Nanobody design against a Bauldia stress responsive A/B barrel domain

The target is the stress responsive A/B barrel domain from Bauldia.

Target sequence: MHTHTVFFWLKDDVDESGSEAFWKGLDLLTREPHVRDRRIGKPAATSRDVVDSTYACAIVLRFDDLSDHDAYQVSDEHQAFLDACLGMISRVQVYDVAETD

Starting nanobody, numbered sequentially along the chain: QVQLVESGGGLVQAGDSLRLSCAASGRTSSKYSMGWFRQALGKEREFVAVIDGQDGRTYYTDSVKGRFTISRDNAKNTVYLQMNSLKPEDTAVYYCARLLVVPEDESEYENQVDYWGQGTQVTVSS

All structures and binding outcomes here are predictions from modeled complexes, not measurements.

The first candidate, P103R in the binder's CDR3, is predicted to reduce affinity sharply compared with the starting design, which is the initial baseline. P103 only grazes the target's S90, yet with arginine the model finds no reliable way to place the binder. Proline restricts the backbone, so it may matter more for shaping the loop than for touching the target.

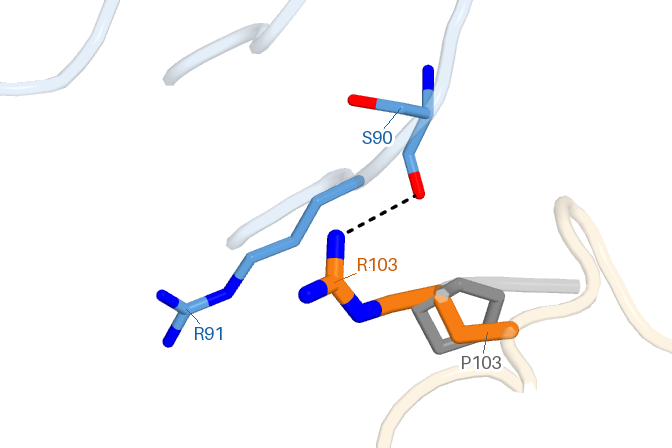
P103R near target S90 and R91, with the old side chain in gray, the new one in orange and target residues in blue. Here and below, any dashes link polar atoms that lie close in one sampled model; a bond that most other predictions lack is treated as absent in the text.

With L100I, also in CDR3, the modeled binder holds the target more firmly. Leucine and isoleucine both rest against V92 on a target strand, so the contacts do not explain the gain. Isoleucine branches closer to the backbone, which may steady the loop or fit this nonpolar spot better. L100I joins the baseline.

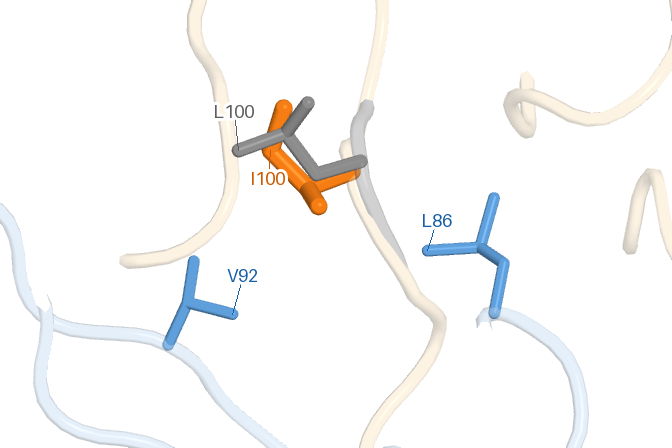
L100I with target L86 and V92.

For the neighboring mutation V101I, predicted binding worsens greatly. Valine sits against target L86 and I89, at the end of a helix and in the loop that follows. Isoleucine keeps both and also reaches S90 and R91, but binder K31 loses its contact with target D83. The extra methyl group may crowd the site and shift the binder. Valine stays.

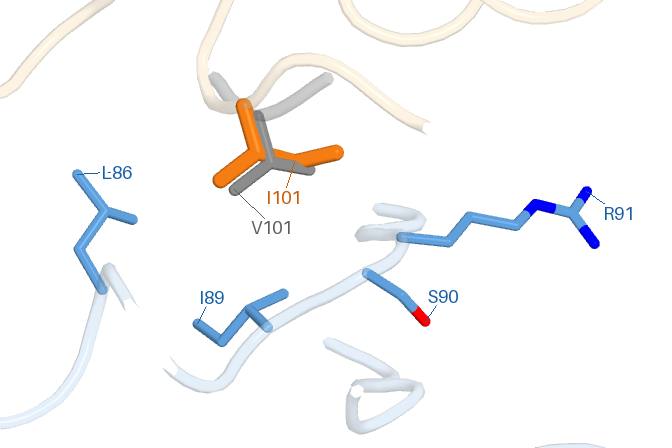
V101I with target L86, I89, S90 and R91.

Modeling suggests that the binder retains its affinity upon R27T in CDR1. Arginine lies against V74 in a target helix and hydrogen bonds to its backbone. Threonine keeps the packing without the bond, which therefore seems dispensable. With no clear gain, the baseline keeps R27.

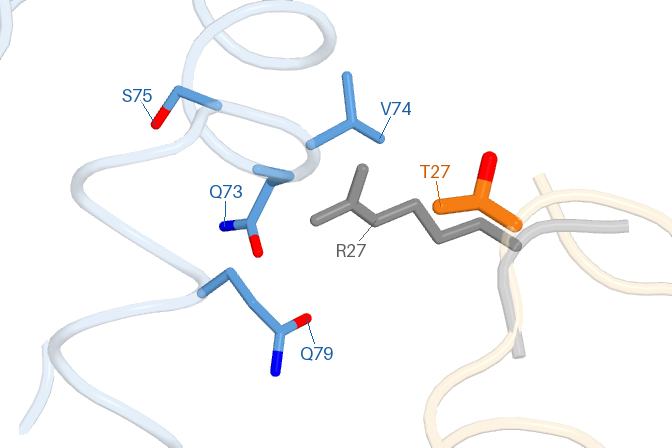
R27T with target Q73, V74, S75 and Q79.

I100V is predicted to preserve the baseline's affinity. Valine is one carbon smaller but still meets target V92. It shares isoleucine's branching at the beta carbon, consistent with that shape suiting this position better than leucine's. I100 remains.

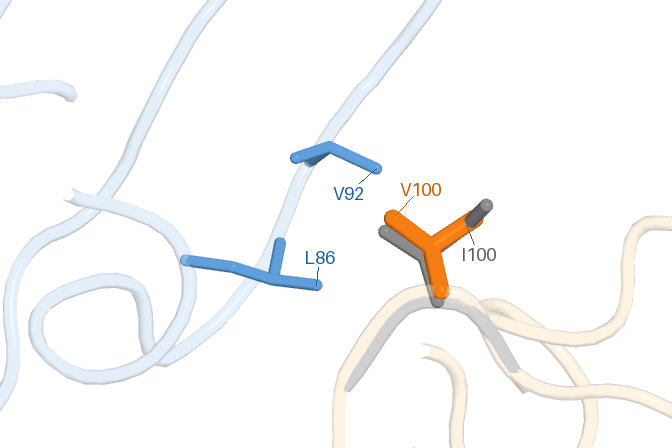
I100V with target L86 and V92.

With R27T+I100W+V101T, the binder is expected to hold the target far less firmly. The original residues touch target V74, V92, L86 and I89, but the candidate's placement is too uncertain to read new contacts. R27T is tolerated alone, so suspicion falls on the bulky tryptophan and on the polar hydroxyl introduced at 101 beside nonpolar partners. Their effects cannot be separated, and the set is dropped.

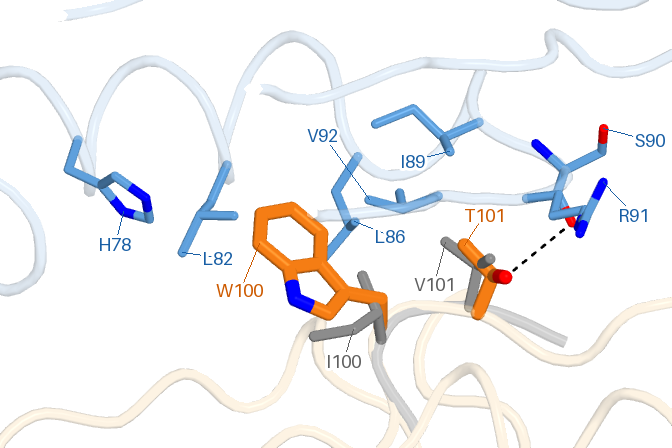
I100W and V101T with target H78, L82, L86 and I89 through V92.

For K31A+E108L+Q112N, computed binding worsens greatly. In the baseline, K31 in CDR1 leans on target D83. In CDR3, E108 forms a salt bridge with target R91, while Q112 lies along R91 and hydrogen bonds to the V92 backbone. The mutations remove two charges and shorten the amide's reach, and no dependable complex emerges. No single change can be blamed, and none is kept.

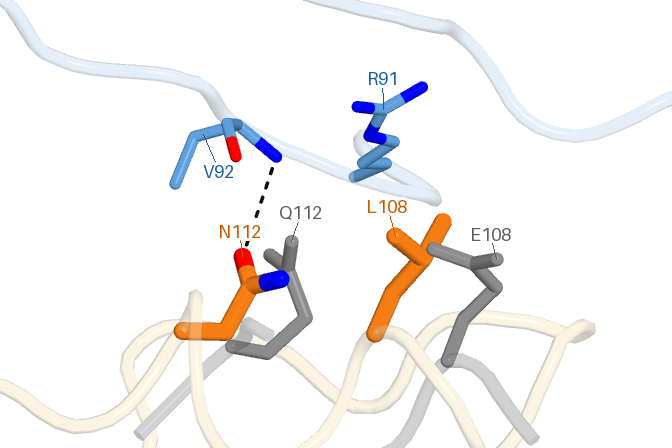
E108L and Q112N with target R91 and V92.

Modeling suggests that the binder loses much of its affinity upon R27G+K31L+V101N. Glycine removes the side chain that meets target V74, leucine replaces a positive charge beside target D83, and asparagine brings a polar amide to target L86 and I89. Any of these could contribute, and the model cannot settle on a bound arrangement. The baseline is unchanged.

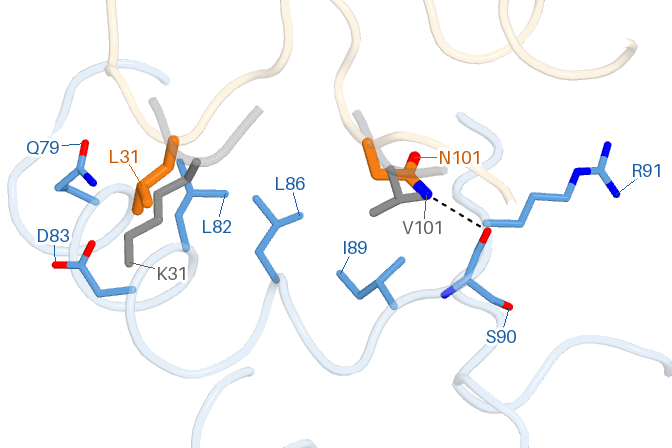
K31L and V101N with target Q79, L82, D83, L86 and I89 through R91.

R27M, compared with the baseline, is predicted to reduce affinity. Methionine loses the hydrogen bond to target V74 and makes no lasting contact with the target at all. Since threonine gives up the same bond without penalty, staying against V74 appears to be what counts. R27 stays.

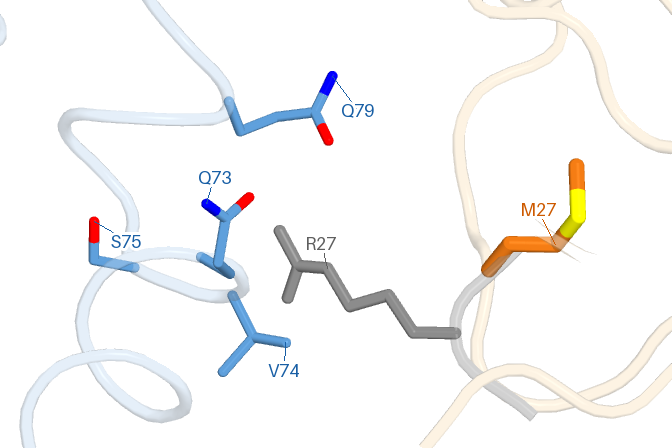
R27M with target Q73, V74, S75 and Q79.

With N111Q in CDR3, the binder is predicted to hold the target more firmly. Asparagine has no consistent partner, whereas glutamine hydrogen bonds to the target's V92 backbone and to Q93. One extra methylene apparently brings the same amide within reach of the strand. The baseline now carries L100I+N111Q.

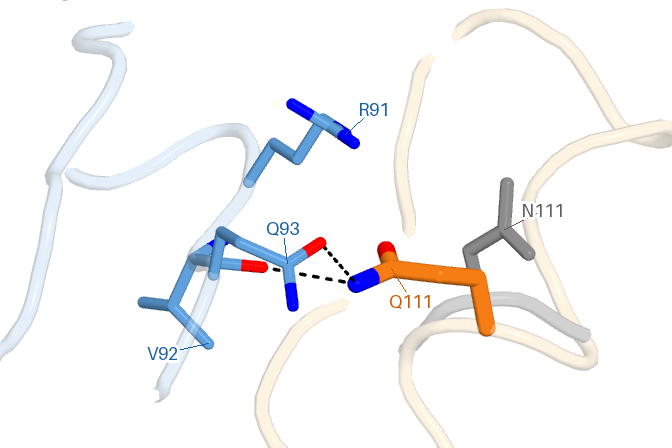
N111Q with target R91, V92 and Q93.

For P103I, predicted binding worsens greatly. Proline's light touch on target S90 again gives way to a complex that cannot be modeled with confidence. A charged and a nonpolar replacement have the same effect, which supports the inference that CDR3 depends on proline for its shape. P103 is retained.

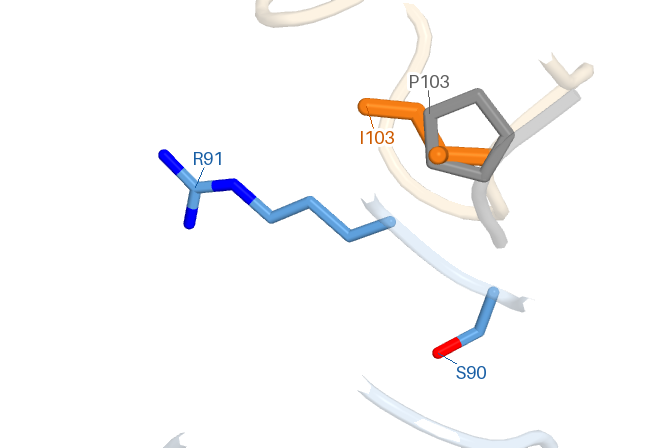
P103I with target S90 and R91.

Modeling suggests that the binder keeps its affinity upon E108Y. The salt bridge with target R91 is replaced by tyrosine packing against that residue. Aromatic rings pair well with arginine's flat, charged end, which may make up for the lost bridge. The baseline keeps E108.

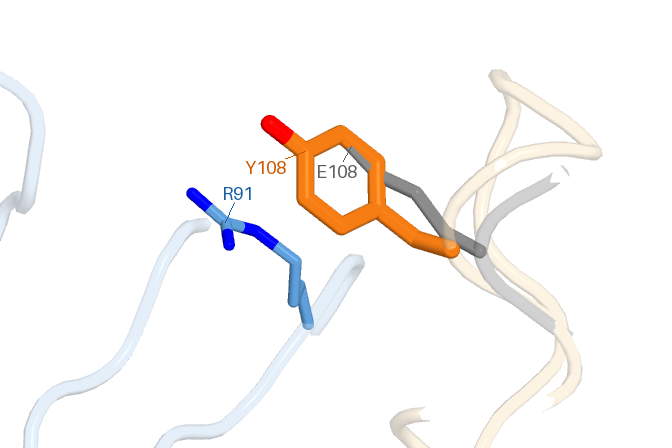
E108Y with target R91.

V101I, now on the baseline that includes N111Q, is predicted to reduce affinity sharply. Here valine already touches target L86, I89, S90 and R91. Isoleucine loses I89, and binder Y32 in CDR1 comes away from target L86. In both backgrounds the larger residue disturbs a CDR1 contact, suggesting a site with no room to spare. V101 stays.

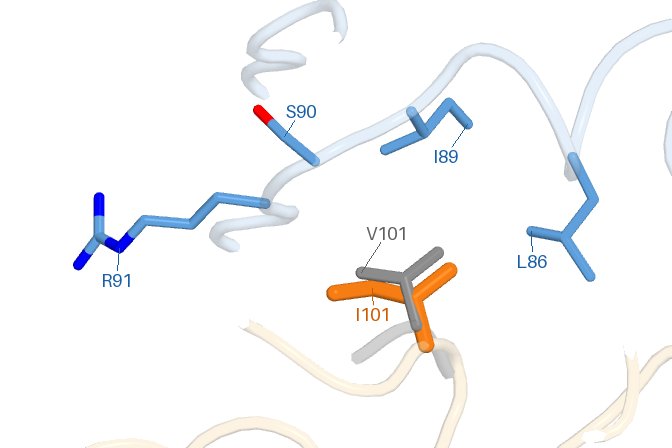
V101I with target L86, I89, S90 and R91.

With Q111R, the modeled binder holds the target less firmly. Glutamine's hydrogen bonds to target V92 and Q93 disappear, and the new positive charge sits close to target R91. Lost bonds and repulsion probably both contribute, and Q111 is kept.

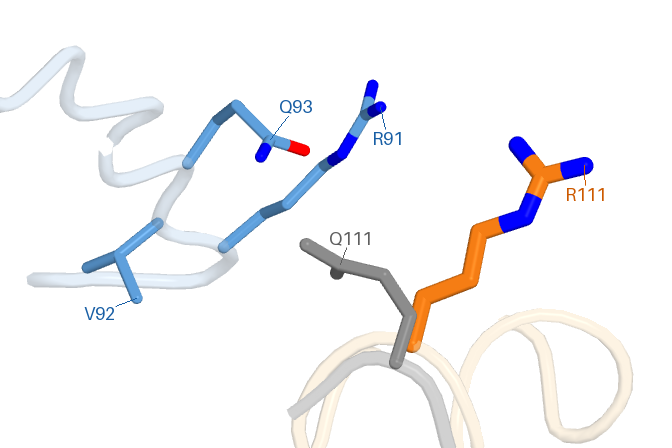
Q111R with target R91, V92 and Q93.

For E108I, computed binding worsens. Like tyrosine, isoleucine trades the salt bridge for packing against target R91, but here binder Q111 also loses its hydrogen bonds to target V92 and Q93. A branched aliphatic side chain offers arginine neither a countercharge nor a ring, and it may also shift the loop. E108 remains.

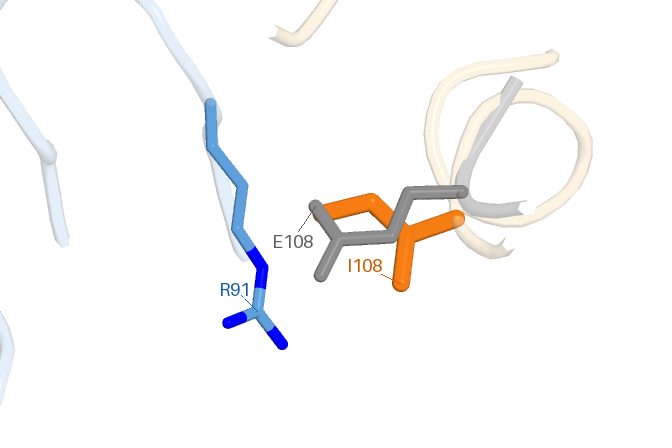
E108I with target R91.

Modeling suggests that the binder gains affinity upon S29R+K31S+E104Y. In CDR1, S29 hydrogen bonds to target Q79, while R29 instead lies against L82 and forms a salt bridge with D83 on the same helix. S31 gives up lysine's contact with D83 and just brushes target L86. In CDR3, E104 sits near the like charge of D12 in a target loop. Y104 removes that pairing, nestles against target K11, D12 and S90, and hydrogen bonds to the D12 backbone. Binder Q54 in CDR2 loses a hydrogen bond to the target's G87 backbone. Better charge matching and added packing plausibly outweigh the losses, though no mutation can be credited alone. All three are carried forward.

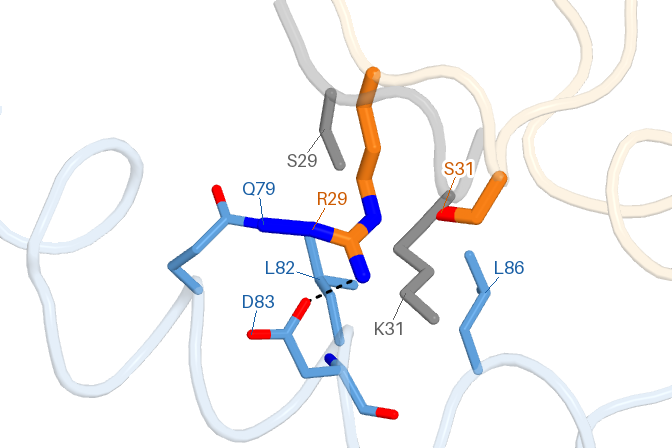
S29R and K31S with target Q79, L82, D83 and L86.

The best design overall is S29R+K31S+L100I+E104Y+N111Q. It is predicted to bind far better than the starting nanobody, and its interface is modeled with confidence.

Final sequence: QVQLVESGGGLVQAGDSLRLSCAASGRTRSSYSMGWFRQALGKEREFVAVIDGQDGRTYYTDSVKGRFTISRDNAKNTVYLQMNSLKPEDTAVYYCARLIVVPYDESEYEQQVDYWGQGTQVTVSS

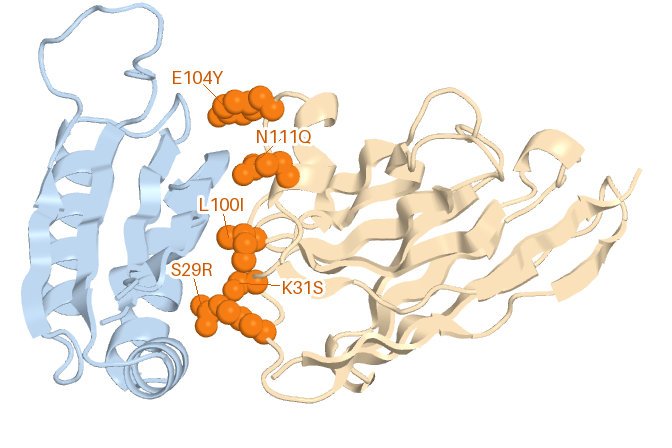
The final complex, with the target in pale blue, the binder in pale orange and side chains that differ from the start as orange spheres.

The predictions favor a binder whose CDR3 covers the target from L86 to Q93 with compact nonpolar residues and well-placed amides. Position 100 does best with isoleucine or valine against target V92, position 101 with valine against target L86 through R91, and position 103 with proline. Glutamine at 111 bonds to target V92 and Q93, and the original Q112, never changed alone, also bonds to the V92 backbone. Target R91 accepts either glutamate or tyrosine at binder position 108.

Around this core, the models favor arginine or threonine at 27 against target V74, and the best design keeps Y32 against target L86 and Q54 against target G87. R29 beside target D83, S31, and Y104 at the target's K11 and D12 loop are supported as a group. The predictions argue against replacing P103, enlarging V101 even by one carbon, putting a positive charge at 111 near target R91, and using methionine at 27 or isoleucine at 108.